Fitting a minibinder to a chalcone isomerase domain-containing protein

How do you cover a surface that is oily in some places and charged in others? This site, on a chalcone isomerase domain-containing protein from Pseudomonadota, mixes aromatic and aliphatic side chains with several arginines. A helical binder of 70 residues has to accommodate both kinds of chemistry.

Here is the target: MGIGLRWIAGAVHCVVLSLSLAGGPARADQAWQQAVPQAKLLGSGEMTWFGLHIYRAGLWSAQAPFDPTRPFALQLTYHMSISRQRLASASIDEIRRLSAAPIASDTLLRWQAALERTLVDVARDDQLIGVYLPGRGMQLYDADKLLGEIDDPALARAFFDIWLGPGTRDQGLRRRLLGQ

And here is the starting binder: SDKDEIVSDFEFFRPFFIQRAEEFARDLARDRRRGKKKKGGDEDDREELRQLLRALIIFLAMERFLREQQ

Co-folded model of the target and the binder:
Amino acid sequence: MGIGLRWIAGAVHCVVLSLSLAGGPARADQAWQQAVPQAKLLGSGEMTWFGLHIYRAGLWSAQAPFDPTRPFALQLTYHMSISRQRLASASIDEIRRLSAAPIASDTLLRWQAALERTLVDVARDDQLIGVYLPGRGMQLYDADKLLGEIDDPALARAFFDIWLGPGTRDQGLRRRLLGQ
Amino acid sequence: SDKDEIVSDFEFFRPFFIQRAEEFARDLARDRRRGKKKKGGDEDDREELRQLLRALIIFLAMERFLREQQ
């Protein structure tokens, strides 16, 4: 029972379930894809913690190599249920951690409220897709429809930097998203 | 350093781990009440249990580690 941390630190993440859908259809009728025309999947990966799978992420962009100043979509497919409140608070915690300068408390409260109004509770296999709109802000979608918009460029930049910024918690996921 | 990253990850993932463990317990209780076991589903359940037990062991070790840092 006293398993050493070495076993866990060296745990092999076997992503053996590669559903190679030969000729898998592009979901051309999904609303979020219309917000990023001609975007292609640049890369994808799993967010895991010691083998616990939380979600799969995919980065979609019309530009390769990736240009973070142009529109893109980040598609998350969840492996567990997470409340909108937890999604928002976790996002704000990460935004705060990543910020080079302290963010004013009233700004963080406003940002958390904006995320909570736009996010929804997710269950296993649900999708949330964020679309970055440079200079404007961001849109949030589920698999079927637009959930809402956040017209706050600073929040949008900070939000997507959770995954794509140089300080991201999961550098391996960042590399896979970028196709690197 | 590595310790600071480990502590930060642990604090970040703690609520997700607790929720995942609670969901698994509810699903197990529901499956036991229905009395159904399907072929193939047993291996998926065993793999999920292994993942949760591995995470639980790490969780308990980290709780002890953090206590000893005081």

All the structures are models, so every effect on binding is a prediction, with no measurement behind it. Each mutant is built on the best design so far, which I call the parent sequence.

We begin with D9H+R20A, in the binder's first helix. Asp9 forms a salt bridge with target Arg169, while Arg20 lies against target Leu52 and Met80, near the like charge of target Arg124. Predicted affinity declines. The mutant has no reliable bound structure. Losing the salt bridge or shortening residue 20 could each be responsible.

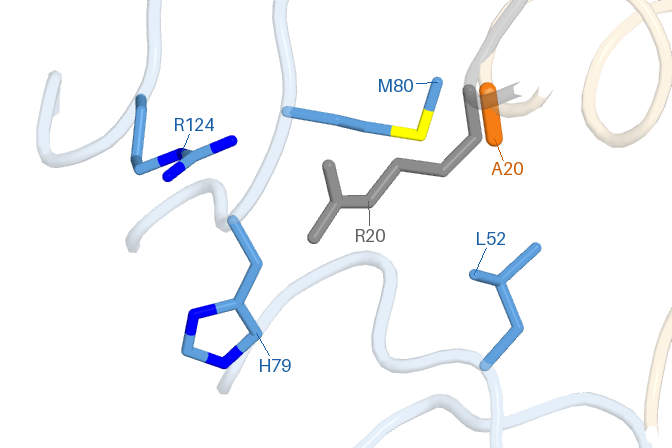
R20A overlaid on the parent's pose near target Leu52, Met80 and Arg124, with the old side chain gray, the new one orange and target residues blue. Here and below, any dashes link polar atoms that lie close in one sampled model; the text goes by what most predictions agree on, which may be fewer bonds.

Next comes F13Q+F17Y. Binder Phe13 touches target Met47, Trp49, Ile54 and Arg169, and binder Phe17 touches target Trp49 and Leu52. It would seem that the pair leaves predicted affinity far lower. No convincing complex emerges. Both replacements bring polar groups to a largely oily patch, which may be the cost.

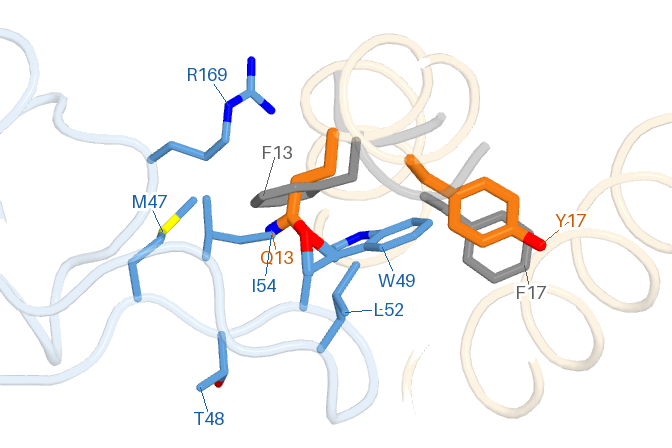
F13Q and F17Y among target Met47, Trp49, Leu52, Ile54 and Arg169.

R54Q takes us to the second helix, where binder Arg54 only grazes target Phe50. The prediction shows no real departure from the parent sequence. The glutamine makes no lasting contact, and there was probably little to lose.

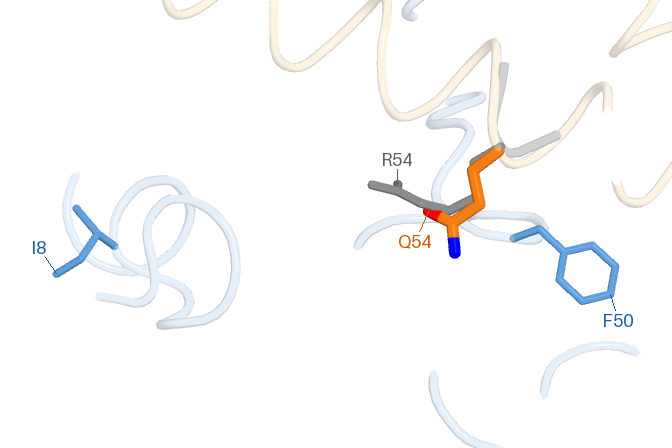
R54Q with target Ile8 and Phe50.

In A61Y, the binder's alanine has no regular partner on the target. Basically, this pushes predicted binding nowhere. The tyrosine finds no partner either, so its extra surface seems to go unused.

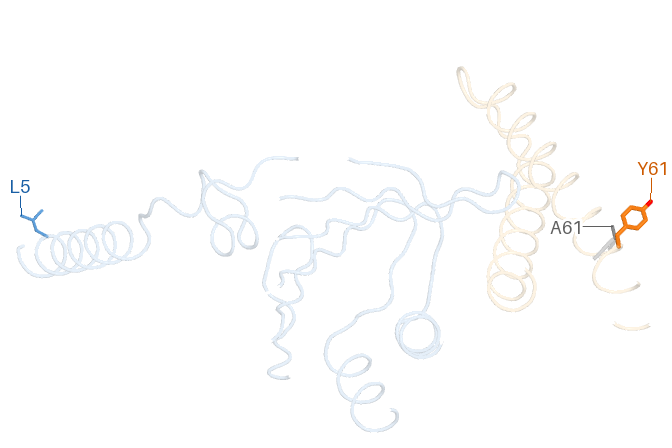
A61Y with target Leu5.

Now consider F16I+F59L. Binder Phe16 rests on target Met80, Ile82, Arg86 and Ala90, while binder Phe59 makes no consistent contact. Of parent and mutant, the better predicted binder is the mutant, and both replacements carry forward. The binder shifts: its Ile16 keeps target Met80 and Ile82, and its Leu59 reaches target Trp49. Binder Glu5 gains target Arg97, although binder Ser8 loses its hydrogen bonds to target Arg169. Smaller hydrophobic side chains may let the helices settle better, but we cannot divide the credit.

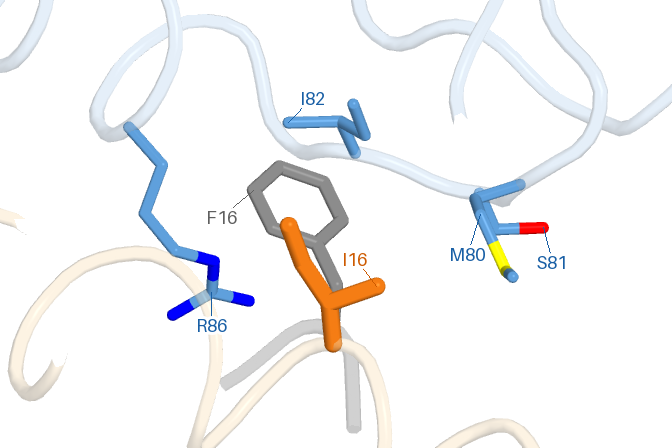
F16I near target Met80, Ile82 and Arg86, with the old binder overlaid on the new pose.

F12L changes a binder ring that now sits against target Ile82, Arg86 and Ala90. Swapped into the parent sequence, it severely impairs predicted binding, and the placement becomes uncertain. Leucine is hydrophobic too, so the ring's size and flat face probably matter.

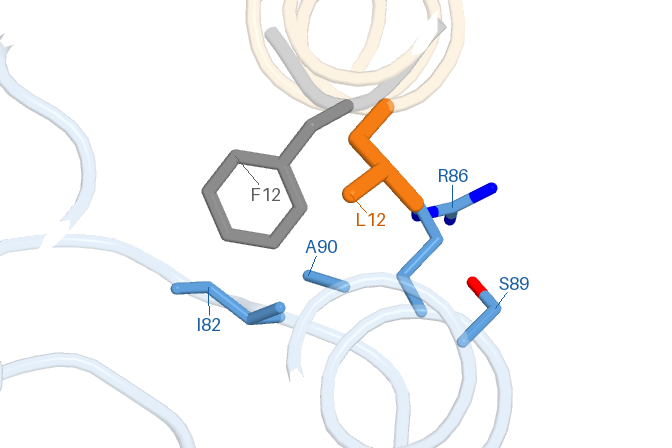
F12L overlaid on the parent's pose near target Ile82, Arg86 and Ala90.

Take E5R+Q51N. Binder Glu5 touches target Arg97 and Arg169, forming a salt bridge with Arg97, and binder Gln51 touches target Leu52. For this mutant, computed affinity declines. The new Arg5 puts positive charge beside both arginines, while Asn51 hydrogen-bonds to the backbone of target Gly51. The pose shifts, and binder Phe17 leaves target Trp49, Ile54 and Met80. Repulsion is a plausible cause, though it is not tested alone.

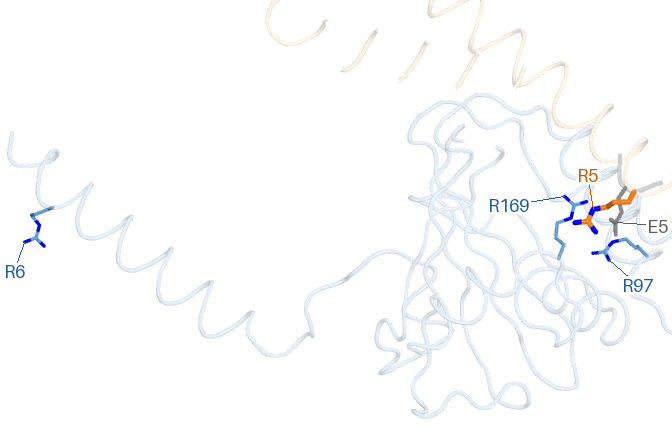
E5R with target Arg6, Arg97 and Arg169.

F13W+L59P alters both helices. Binder Phe13 contacts target Trp49 and Ile54, and binder Leu59 also contacts Trp49. This appears to leave modelled affinity much lower, with no dependable pose. Proline tends to break a helix, and tryptophan may be too bulky. Either could suffice.

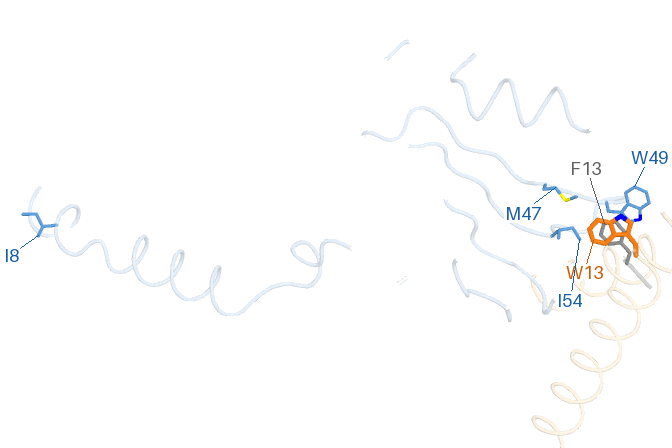
F13W with target Met47, Trp49 and Ile54.

In R20L+Q51M, binder Arg20 starts against target Met80 and close to target Arg124, and binder Gln51 against target Leu52. The predicted verdict is an improvement, and this pair joins the parent sequence. In a shifted pose, both Leu20 and Met51 lie on target Met80, with Leu20 also touching target Ser81. Binder Ser8 regains its hydrogen bonds to target Arg169, and binder Phe10 meets target Trp49. The likely benefit is some mixture of added hydrophobic packing and relief from charge repulsion.

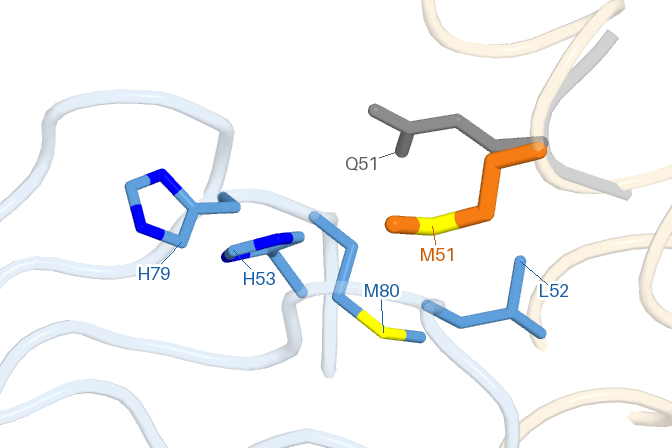
Q51M near target Leu52, His79 and Met80, with the old binder overlaid on the new pose.

D9H+F13Y revisits binder Asp9, paired with target Arg169, and binder Phe13, seated on target Met47, Trp49 and Ile54. In short, it pushes predicted binding sharply downward. The model cannot place this mutant with confidence. Both mutants carrying His9 fare poorly, which suggests the salt bridge matters, but neither isolates it.

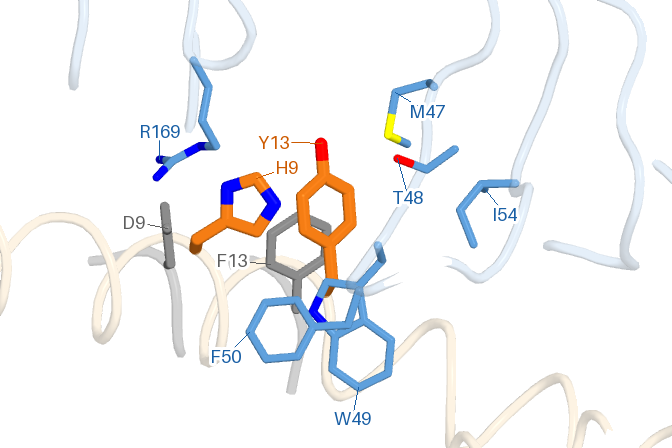
F13Y and D9H near target Met47, Trp49, Ile54 and Arg169.

What about I58R? Binder Ile58 nestles against target Trp49, Phe50 and Leu52. Between the two sequences, the parent is the better predicted binder by a wide margin. The mutant has no trustworthy pose, presumably because this hydrophobic cluster is a poor home for a charge.

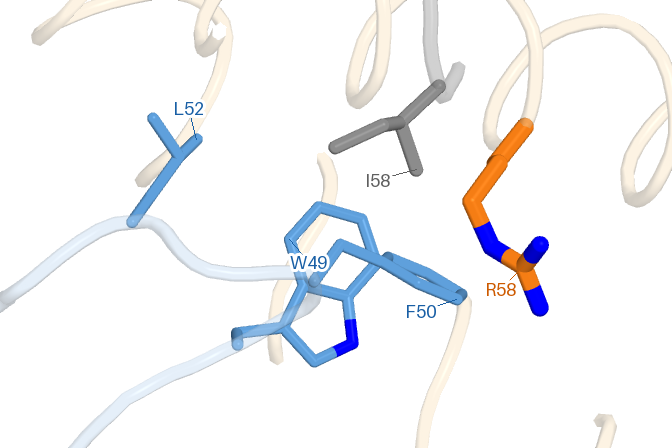
I58R with target Trp49, Phe50 and Leu52.

F10I replaces a binder ring that leans on target Trp49. Introduced into the parent sequence, it impairs computed binding. Ile10 no longer holds the target, and although binder Asp9 and Met62 pick up Trp49, binder Phe17 loses target Ile54. In this pose, the ring's reach seems useful.

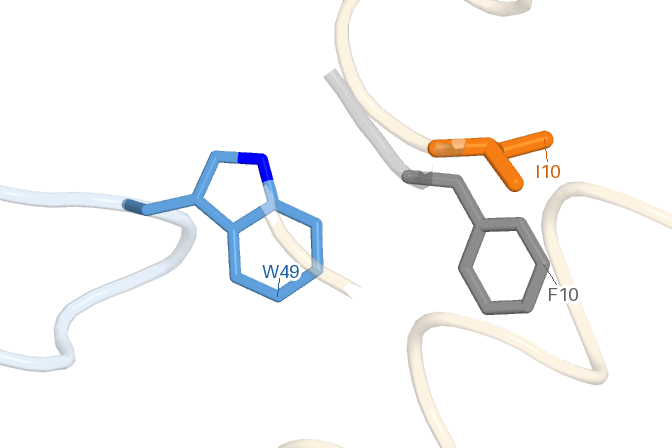
F10I with target Trp49.

We turn to F13Y+I58V. Binder Phe13 meets target Met47, Trp49 and Ile54, and binder Ile58 meets target Trp49, Phe50 and Leu52. Expected affinity falls steeply. Tyr13 trades Met47 for target Arg169, and Val58 no longer reaches Leu52. Binder Phe10, Ile16 and Phe17 also lose contacts. The packing looks looser overall, but neither replacement can be blamed alone.

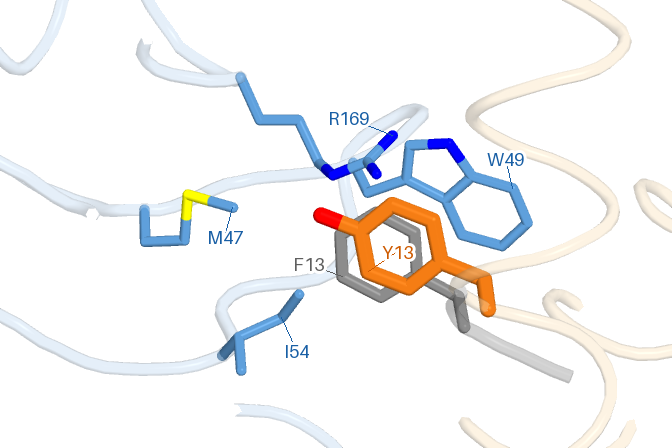
F13Y with target Met47, Trp49, Ile54 and Arg169.

I58Y changes that same binder isoleucine, against target Trp49, Phe50 and Leu52. It would seem to leave predicted affinity higher, and we keep it. Tyr58 touches Trp49 and Phe50 but gives up Leu52. As the pose moves, binder Phe12 gains target Met47, binder Ile16 gains target Ile54, and binder Phe10 leaves Trp49. A broad ring probably suits these aromatic neighbors, although the repositioning may contribute.

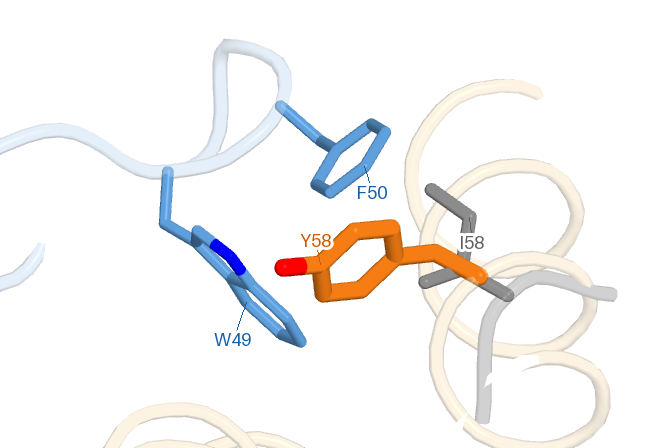
I58Y near target Trp49 and Phe50, with the old binder overlaid on the new pose.

In P15G+L59Y, binder Pro15 starts against target Arg86, and binder Leu59 against target Trp49. The prediction is a large decline from the parent sequence, with no well-defined complex. Glycine may loosen the first helix, or tyrosine may crowd a spot where leucine fits.

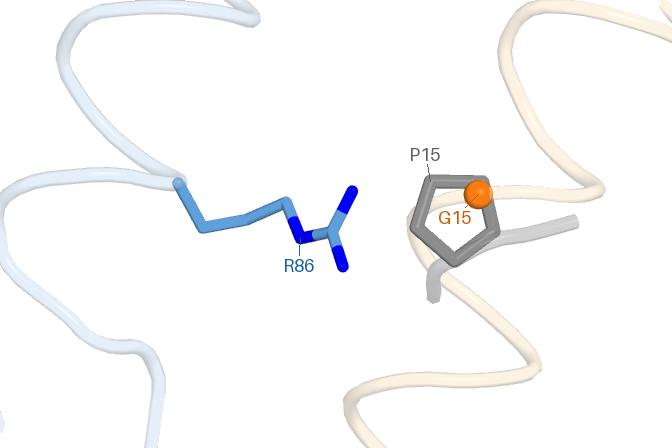
P15G with target Arg86.

Next is S8E+Y58N. Binder Ser8 hydrogen-bonds to target Arg169, and binder Tyr58 covers target Trp49 and Phe50. Basically, this drives modelled binding far down, and the pose is in doubt. Trading a ring for a small polar amide seems the likelier cause, though the glutamate may share the blame.

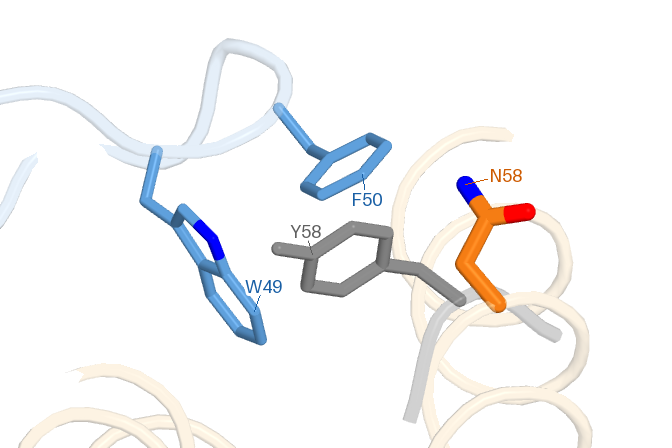
Y58N overlaid on the parent's pose near target Trp49 and Phe50.

S8L+M51Q again changes the binder serine bonded to target Arg169, along with binder Met51, now against target Gly51 and Leu52. Of the two sequences, the parent is predicted to bind far better. The mutant yields no credible arrangement. Leucine cannot make serine's side-chain hydrogen bond, and glutamine is more polar than methionine, so both may hurt.

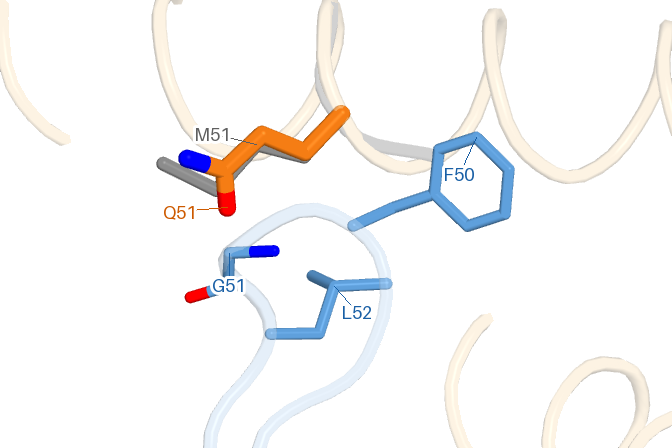
M51Q overlaid on the parent's pose near target Phe50, Gly51 and Leu52.

Now take E11K+F13Y. Binder Glu11 has no persistent target contact, while binder Phe13 touches target Met47, Trp49 and Arg169. Swapped into the parent sequence, the pair boosts predicted binding, and both are kept. Lys11 also stays clear of the target, and Tyr13 retains Trp49 and Arg169 but loses Met47. These contacts do not explain the gain. Since Tyr13 appeared in two much poorer mutants, its effect may depend on the accompanying replacements or on the pose adopted with Tyr58.

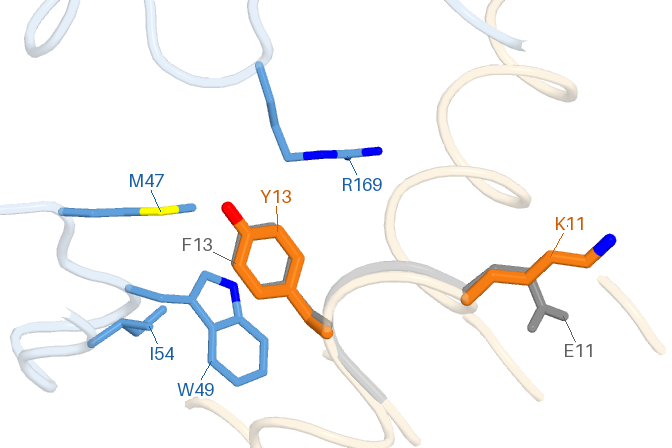
F13Y and E11K shown with target Met47, Trp49, Ile54 and Arg169.

That mutant is the best design overall. It carries E11K+F13Y+F16I+R20L+Q51M+I58Y+F59L, has a confidently modelled interface, and is predicted to bind far better than the starting binder.

Its sequence is: SDKDEIVSDFKFYRPIFIQLAEEFARDLARDRRRGKKKKGGDEDDREELRMLLRALIYLLAMERFLREQQ

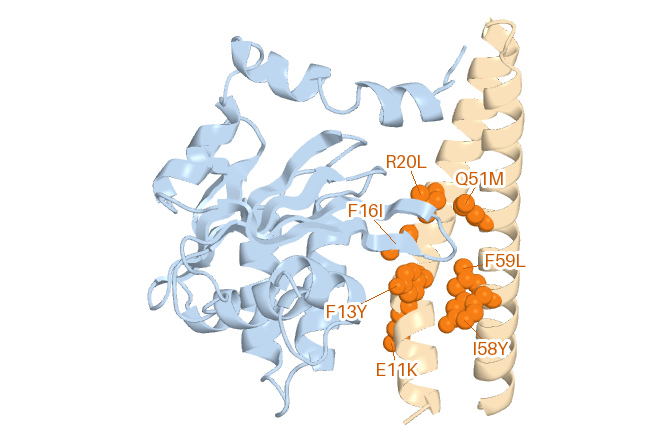
The whole final complex, with the target pale blue, the binder pale orange and side chains that differ from the start as orange spheres.

So what does this target want? The predictions favor hydrophobic cover for its Trp49, Phe50, Leu52 and Met80. On the binder, the clearest single-replacement evidence supports tyrosine at 58, against target Trp49 and Phe50, and phenylalanine at 12, which ends up against target Met47, Glu94 and Arg169. Phenylalanine also beats isoleucine at binder position 10, at least while it touches Trp49. With less certainty, because they changed in pairs, the predictions favor phenylalanine or, in the right setting, tyrosine at 13, phenylalanine at 17, and nonaromatic hydrophobic side chains at 16, 20, 51 and 59.

Around that core, the favored design meets the target's arginines with polar and acidic partners. Binder Ser8 and Asp9 engage target Arg169, while binder Glu23 and Asp27, both untested, form salt bridges with target Arg124. The replacements tried at binder positions 54 and 61 make little difference. The predictions argue against a charge at binder position 58 and against shrinking the ring at 12. More tentatively, they discourage a small side chain at 58, positive charge beside the target's arginines, and new prolines or glycines within the binder's helices.